Notebook on a 63-residue minibinder against a Tremellomycetes ferroxidase

The target was a ferroxidase from Tremellomycetes, possibly one domain of it, with this sequence: MFRPTLVRALRAARPLATRPSARAISTLPTLTTRFTAPPRTRAASSTPHGDPQIAEGIEVRSLTDNEYHDLADESMDTLHENLEALCEDFGPPDWEVEYSSGVMTLILPPHGTYVINKQPPNHQIWVSSPFSGPARFSLSPEGIWVHHRRKGVQLGALLDGELKDLVKGGWEGVGLK
The binder began as this minibinder: MSEEEERQLRRIAEILEEQFRRFADEVEEDEDLGKVYIPSEDGDYLLVYDRDTGRFRIEELRR
Every structure and outcome below was computed, not measured: a structure prediction model's score for the interface was used to infer what each sequence change did.

The first variant carried Q8H. Gln8 sat on the binder's first helix and made only slight contact with the target's Ser100. The predicted binding outcome for Q8H, with the template as the point of comparison, was close to a wash, and the template stayed as it was. His8 packed against the target's Ser101, and the pose shifted a little. One small polar contact at the edge of the interface was probably too little to matter.

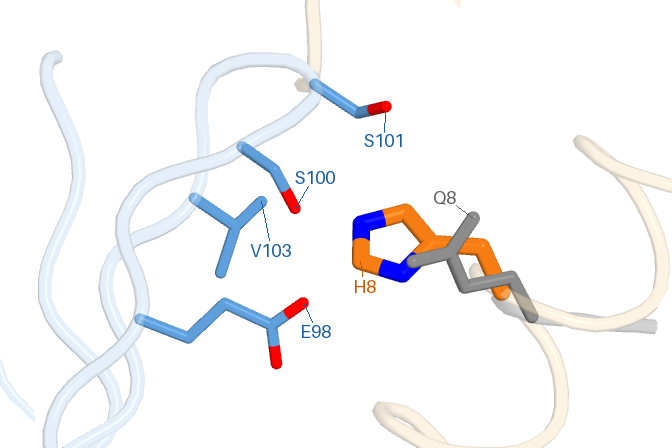
Close-up of Q8H, with the old side chain in gray, the new one in orange and the target's Ser100, Ser101 and Val103 among the residues in blue. Throughout, dashed lines are the polar contacts of just the one model drawn; only those that persist from model to model count as bonds in the text.

The next variant, I12K, changed a residue one helical turn further along. Ile12 packed on two target valines, Val103 and Val115. Introduced into this binder, I12K was a predicted setback for binding, and it was not carried forward. Lys12 still lay against Val103 but lost Val115, while the binder's Asp32 and Val36 picked up contacts with the target's Arg136 and Asn117. The likely reason is that a charged side chain is poorly suited to a greasy patch of valines.

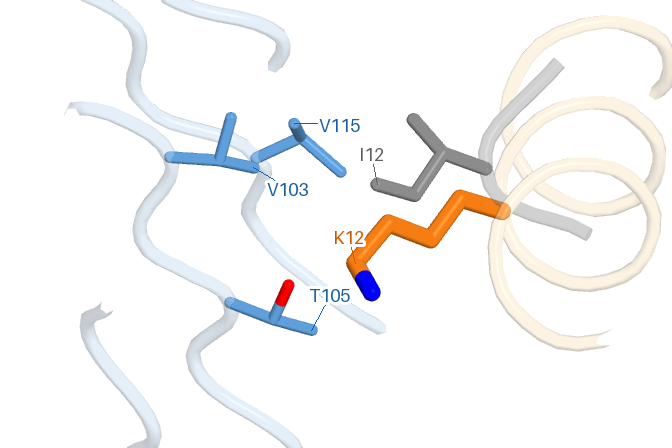
Close-up of I12K beside the target's Val103 and Val115.

D32E + Y37V came next as a pair. Asp32, in a loop, hydrogen-bonded to and packed on the target's Gln53, and its backbone bonded to Arg136. Tyr37, on the first strand, packed on the target's Pro120 and Pro121, and its backbone bonded to Asn117 and Gln119. Variant D32E + Y37V behaved as an improved binder in the prediction, and both substitutions entered the template. Glu32 now packed on Arg136 and had left Gln53. Val37 kept both backbone bonds but touched only Pro121. The contacts became fewer, so they do not explain the gain, and the pair cannot be split.

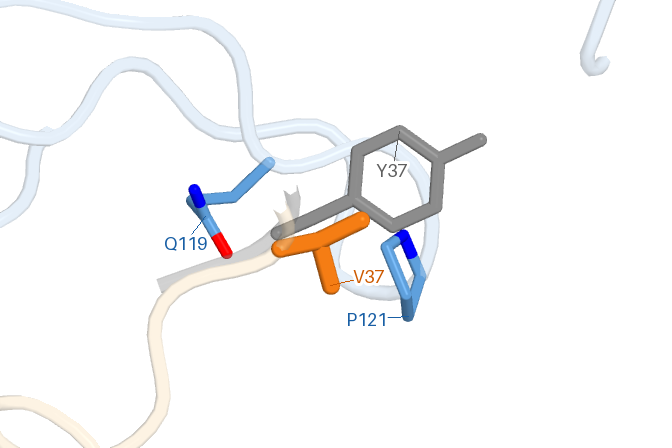
Close-up of Y37V near the target's Gln119 and Pro121, with the old binder laid onto the new pose.

R10E + Q19Y + I58S followed. Arg10 and Ile58 had no steady contact with the target. Gln19, on the first helix, hydrogen-bonded through its side chain to the backbone of the target's Thr113 and to Ser128, and packed on Pro130. Introduced into the template, the three together produced almost no net change in predicted binding, and none was kept. Tyr19 held the Thr113 bond and packed on Ser128, Ser129 and Pro130, but its bond to Ser128 was gone. Glu10 formed a salt bridge with the target's Arg34, and Ser58 bonded nearby. Meanwhile the binder's Leu16, Phe20 and Leu33 all lost contacts with Trp126. These gains and losses may have cancelled out.

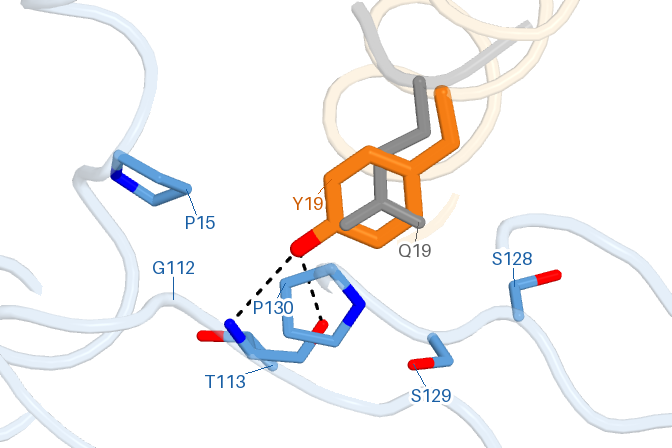
Close-up of Q19Y around the target's Thr113, Ser128, Ser129 and Pro130.

The next set was F23L + P39M + D52E. Phe23 packed on a run of target loop residues, Phe131, Ser132, Gly133 and Pro134. Pro39 only grazed Ser101 and Gly102, and Asp52 touched nothing steadily. F23L + P39M + D52E on the binder: predicted binding far down vs. the template, which was left unchanged. Leu23 made only light contact with that loop, Met39 packed on the target's Pro120, and Glu52 stayed out of contact. The binder's Asp30 also moved its salt bridge from Arg136 to Arg149. The smaller, non-aromatic Leu23 may have filled the loop surface less well, though the set does not isolate it.

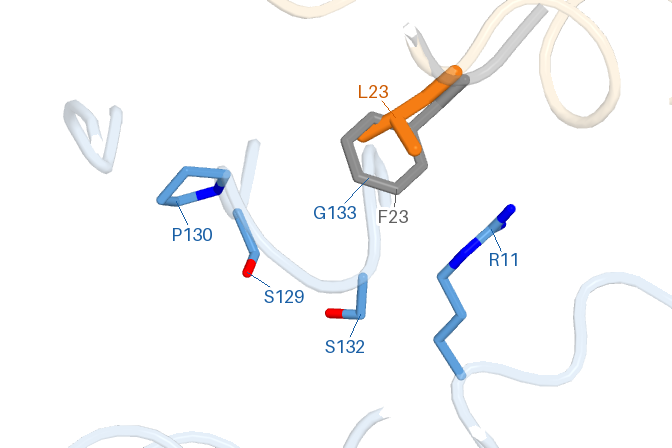
Close-up of F23L at the target loop of Ser129, Pro130, Ser132 and Gly133.

M1V + E29A + D30W came after. Met1 was free of the target and Glu29 brushed Arg149. Asp30, in a loop, made a salt bridge with the target's Arg136 and a hydrogen bond to His148. The modelled binding outcome for the three, with the template as the point of comparison, was a heavy loss, and the template stood. The model could not settle on a placement for the variant, so there are no new contacts to read. Removing the acid at position 30 from such a basic patch is a plausible cause, but the other two substitutions came with it.

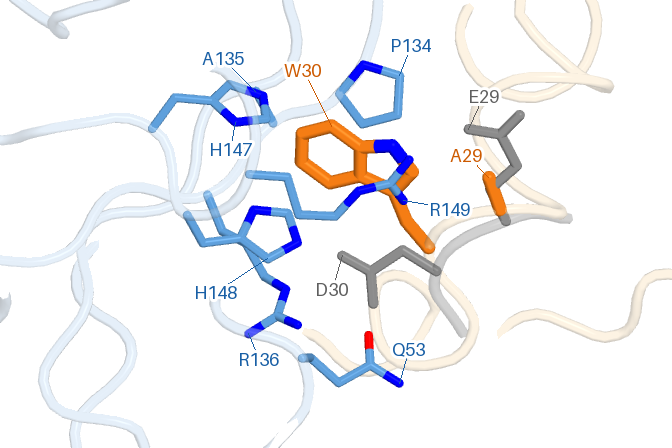
Close-up of D30W and E29A near the target's Arg136, His148 and Arg149, with the variant laid onto the earlier design's pose.

Q19H returned to position 19 on its own. As before, Gln19 bonded to the backbone of Thr113 and to Ser128, and packed on Pro130. Introduced into this binder, Q19H was a predicted improvement for binding, and His19 joined the template. It kept both hydrogen bonds and added packing on Ser128, although Ile12 lost its packing on Val103 and Phe23 lost Pro134. Histidine probably suits this spot because it is polar enough to hold both bonds yet offers a flat ring for packing.

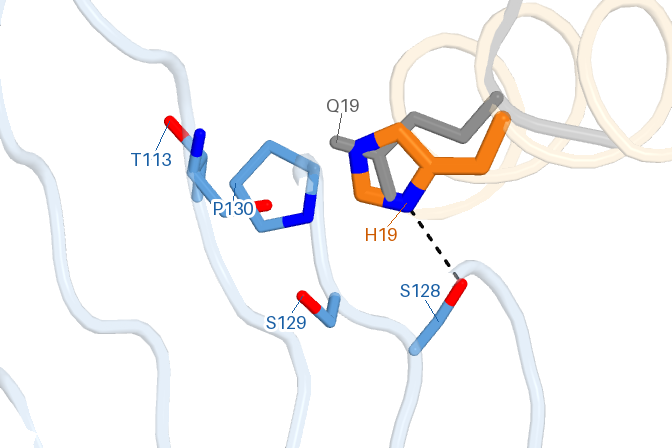
Close-up of Q19H with the target's Thr113, Ser128, Ser129 and Pro130.

D25E + S40M + R62P then changed three residues that had no steady contact with the target: Asp25 on the second helix, Ser40 on the first strand and Arg62 near the chain's end. Variant D25E + S40M + R62P behaved as a binder roughly equivalent to the template in the prediction, and the template was kept. Glu25 came lightly near the target's Arg19, and the other two still touched nothing. Little was changed at the interface, which fits the flat result.

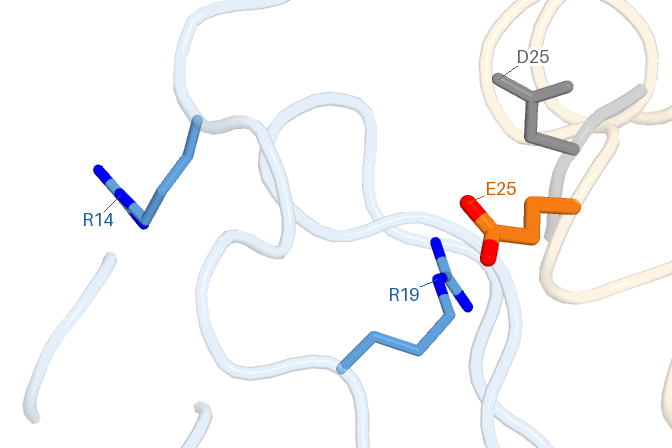
Close-up of D25E with the target's Arg14 and Arg19.

P39A + S40M + E60R also lay at the margins. Pro39 grazed the target's Ser101, Gly102 and Val103, while Ser40 and Glu60 had no steady contact. Introduced into the template, the set produced about no net change in predicted binding and was not adopted. Ala39 grazed only Ser101, Met40 and Arg60 remained out of contact, and Phe23 regained its packing on Pro134. With so little contact at the three sites, a small effect is unsurprising.

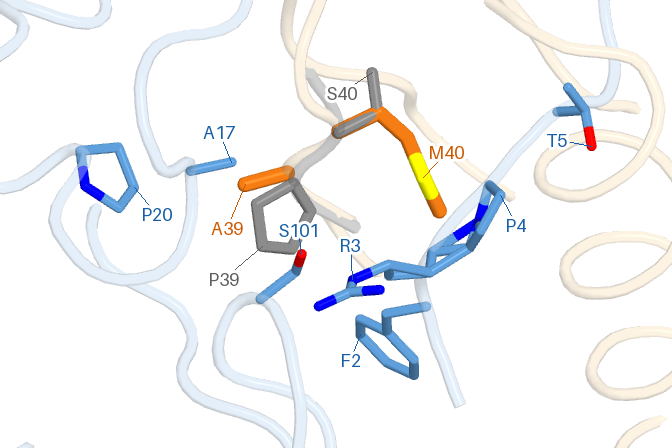
Close-up of P39A and S40M near the target's Ser101, with the old binder laid onto the new pose.

R22K + V36A touched the interface more directly. Arg22, on the first helix, hydrogen-bonded through its side chain to the backbone of the target's Pro130. Val36, on the first strand, packed on Trp126. R22K + V36A on the binder: predicted binding down vs. the template, so neither was carried forward. Lys22 kept the bond to Pro130 and Ala36 still lay against Trp126, but the neighboring Val37 lost its backbone bond to Asn117. Alanine's smaller side chain may have covered the tryptophan less well, but the pair leaves this open.

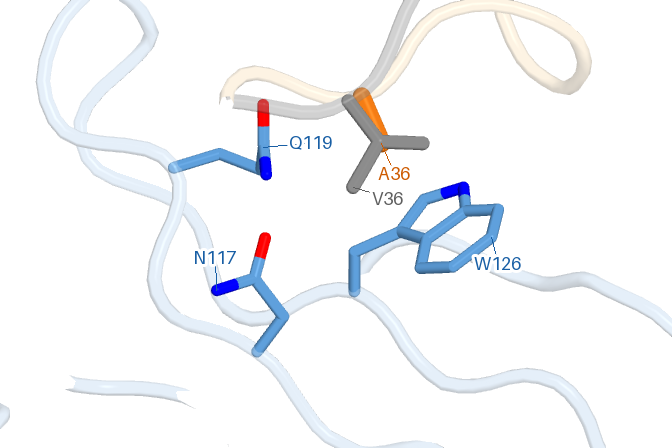
Close-up of V36A beside the target's Trp126, with Asn117 and Gln119 also drawn.

I12M + E29R revisited position 12. In the template Ile12 lay only lightly against Val103 and Val115, and Glu29 grazed the target's Arg149. The predicted binding outcome for the pair, with the template as the point of comparison, was nearly a wash, and the template did not change. Met12 packed on both valines, but Arg29 set a positive charge close to that of Arg149. Better greasy packing may have been offset by this repulsion.

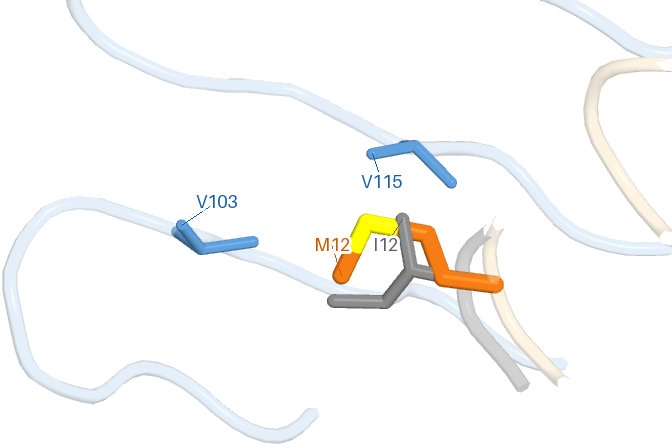
Close-up of I12M against the target's Val103 and Val115.

L33E was tried alone. Leu33, in the loop before the first strand, packed on the target's Pro134, Ala135 and Arg136, and its backbone bonded to Trp126. Introduced into this binder, L33E was a predicted setback for binding, and Leu33 was retained. Glu33 formed a hydrogen bond to His148 and a salt bridge with Arg149, but the leucine's packing and the Trp126 bond were gone. Asp30 also lost its links to Arg136 and His148. The new charge pairing apparently did not repay what was given up.

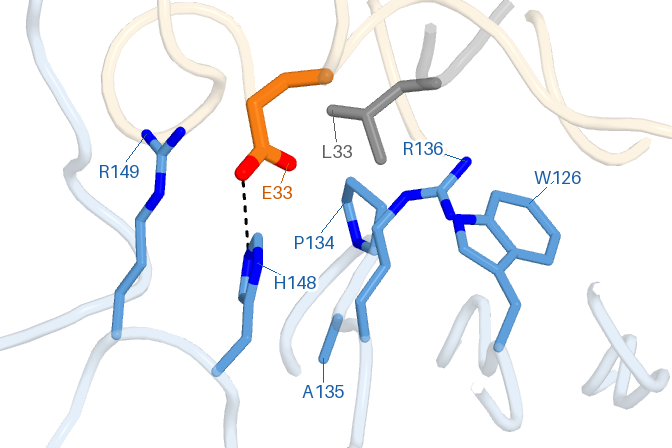
Close-up of L33E near the target's Trp126, Pro134, Arg136, His148 and Arg149.

D30A + I38T followed. Asp30 held its salt bridge with Arg136 and its bond to His148, and Ile38, on the first strand, packed on Val103. Variant D30A + I38T behaved as a badly compromised binder in the prediction, and the template remained in place. Ala30 merely grazed Gln53, Trp126 and Arg136, Thr38 made a backbone bond to Ser101, and the binder took up a different pose. Alanine cannot replace the lost charge, and threonine is less greasy than isoleucine, but the pair does not show which mattered more.

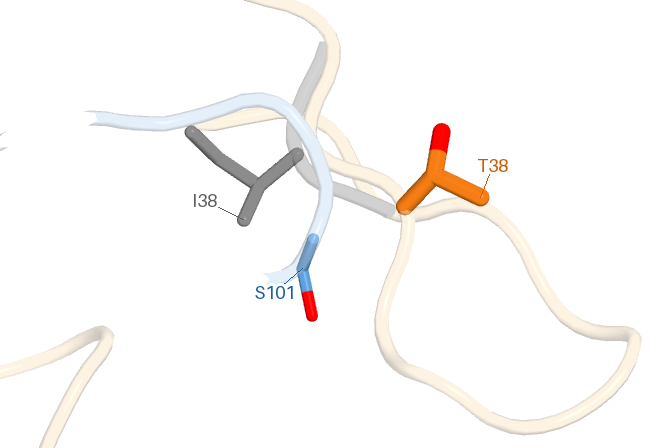
Close-up of I38T with the target's Ser101, the old binder laid onto the new pose.

D30E + E32M + K35M kept an acid at position 30. Asp30 made the contacts just described, Glu32 packed on Arg136, and Lys35 grazed Gln119. Introduced into the template, the three produced a large loss in predicted binding and were dropped. Glu30 only grazed Arg136, His148 and Arg149, Met32 had no steady contact, and Met35 packed on the target's Leu16. Leu33 lost its Trp126 bond and its packing on Pro134 and Ala135. Losing Glu32's charge beside Arg136 may have contributed, but the longer acid at position 30 may have too.

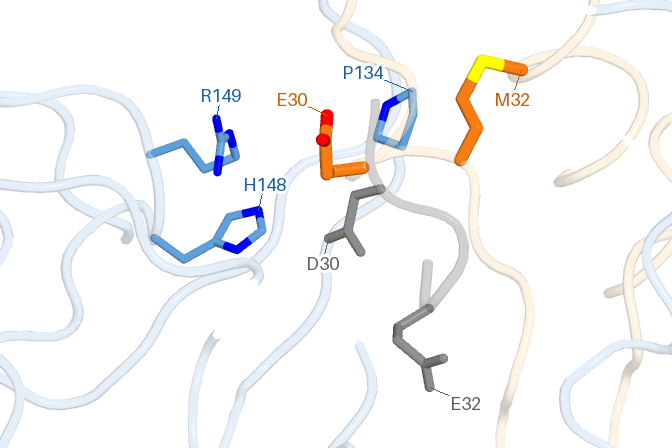
Close-up of D30E and E32M near the target's Pro134, His148 and Arg149.

F23L + V37T paired two contact positions. Phe23 packed on Phe131, Ser132 and Gly133, and Val37 packed on Pro121 while its backbone bonded to Asn117 and Gln119. F23L + V37T on the binder: predicted binding down vs. the template, which kept Phe23 and Val37. Leu23 lost Phe131, and Thr37 kept the backbone bonds but lost Pro121. Both substitutions reduced greasy contact, a likely but undivided cause.

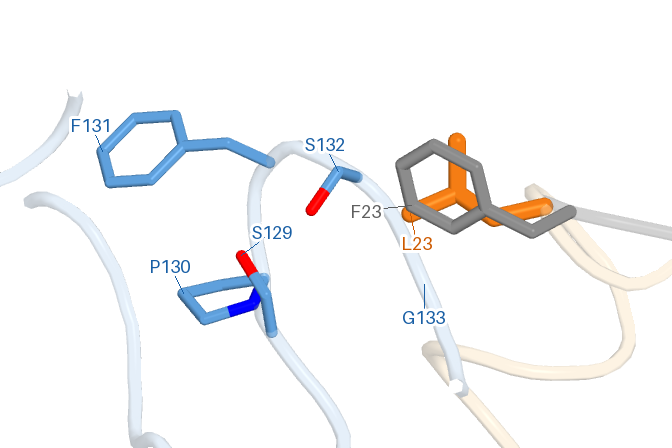
Close-up of F23L at the target's Phe131, Ser132 and Gly133.

E41P was a single substitution in a loop, where Glu41 had no steady contact with the target. The modelled binding outcome for E41P, with the template as the point of comparison, was about a wash, so Glu41 stayed. Pro41 touched nothing either, and only the pose shifted slightly. The site is probably too remote to matter much.

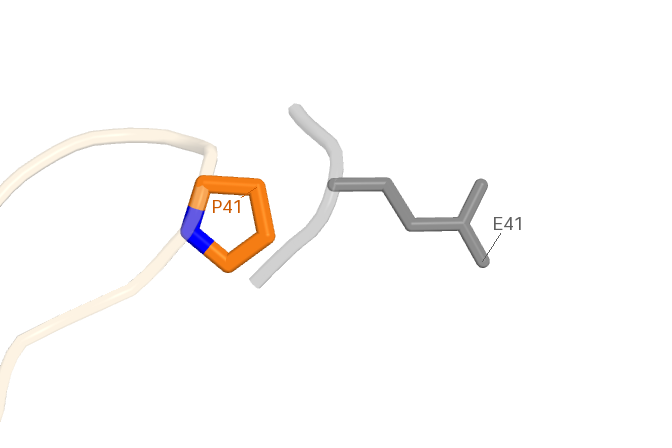
Close-up of E41P, where no target residue is close enough to be drawn.

R63Q changed the last residue of the chain, which also had no steady contact. Introduced into this binder, R63Q was a nearly neutral change for predicted binding, and Arg63 was kept. Gln63 remained clear of the target, and Ile12 regained packing on Val103. Removing a charge this far from the interface seems to have had little consequence.

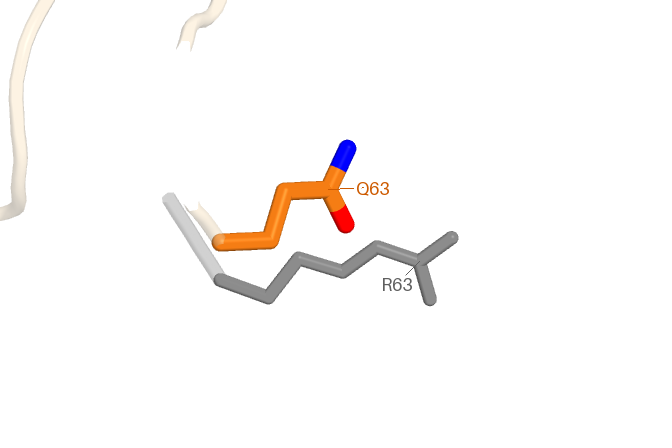
Close-up of R63Q, with the old binder laid onto the new pose and no target residue close enough to be drawn.

Q8F + P39A + S40M went back to the helix's outer end. Gln8 and Pro39 made only light contacts around Ser100 to Val103, and Ser40 made none that was steady. Variant Q8F + P39A + S40M behaved as an improved binder in the prediction, and all three substitutions entered the template. Phe8 packed on Ser100, Ser101 and Val103, while Ala39 and Met40 only grazed Ser101. Ile12 and Ile15 packed on Val103 and Val115 again, though contacts with Trp126 from Leu16, Phe20 and Leu33 were lost. The large aromatic ring probably helped by covering more of this patch, but no variant tested it alone.

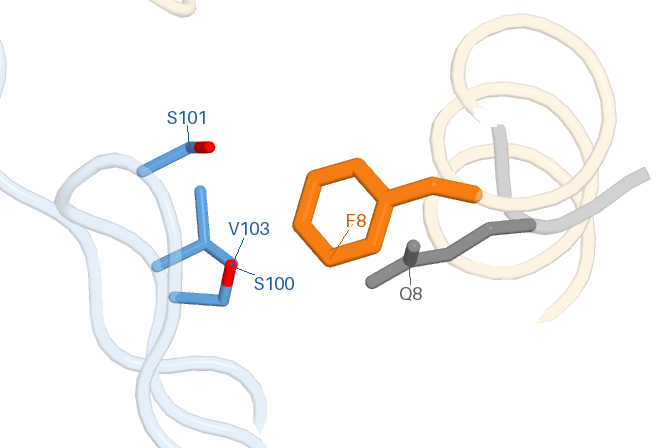
Close-up of Q8F packing near the target's Ser100, Ser101 and Val103.

That last variant was the best design overall, predicted to bind far better than the starting one, and it combined Q8F, Q19H, D32E, Y37V, P39A and S40M: MSEEEERFLRRIAEILEEHFRRFADEVEEDEELGKVVIAMEDGDYLLVYDRDTGRFRIEELRR

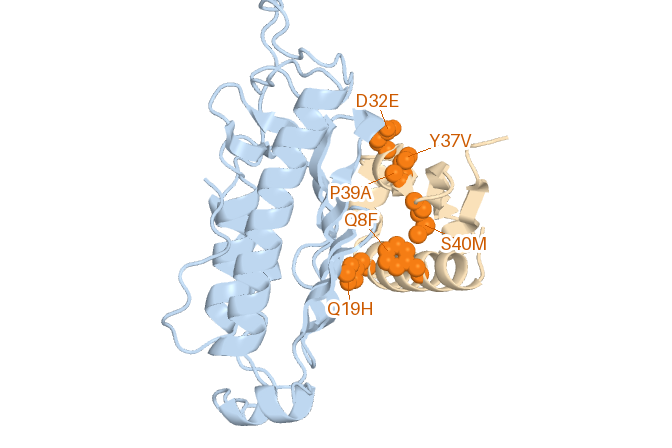
The whole final complex, with the target in pale blue, the binder in pale orange and the side chains that differ from the start as orange spheres.

Taken together, the predictions favor a greasy helix face against the target's Val103 and Val115. Position 12 should stay hydrophobic, since lysine cost binding there while methionine, tested with E29R, was tolerated. A phenylalanine at position 8 is favored where histidine did little, though its gain was shared with P39A and S40M. Position 19 wants a side chain that can bond to both Thr113 and Ser128 and still pack, and histidine did this best. Leucine at 33 is worth keeping for its packing on Pro134 and Arg136, even with basic residues close by.

Other lessons are less certain because the substitutions came in groups. Asp30 faces Arg136 and His148, and every set that replaced it, even with glutamate, fell heavily. Glu32 also appears to suit Arg136. Phe23 is best left aromatic against the loop from Phe131 to Pro134, since both sets with leucine there lost ground. Val36, Val37 and Ile38 are safest left as greasy strand residues. Avoid charge on the valine patch, added positive charge near Arg149 and the loss of acids beside Arg136. Sites away from the target, such as 41 and 63, offer little to gain.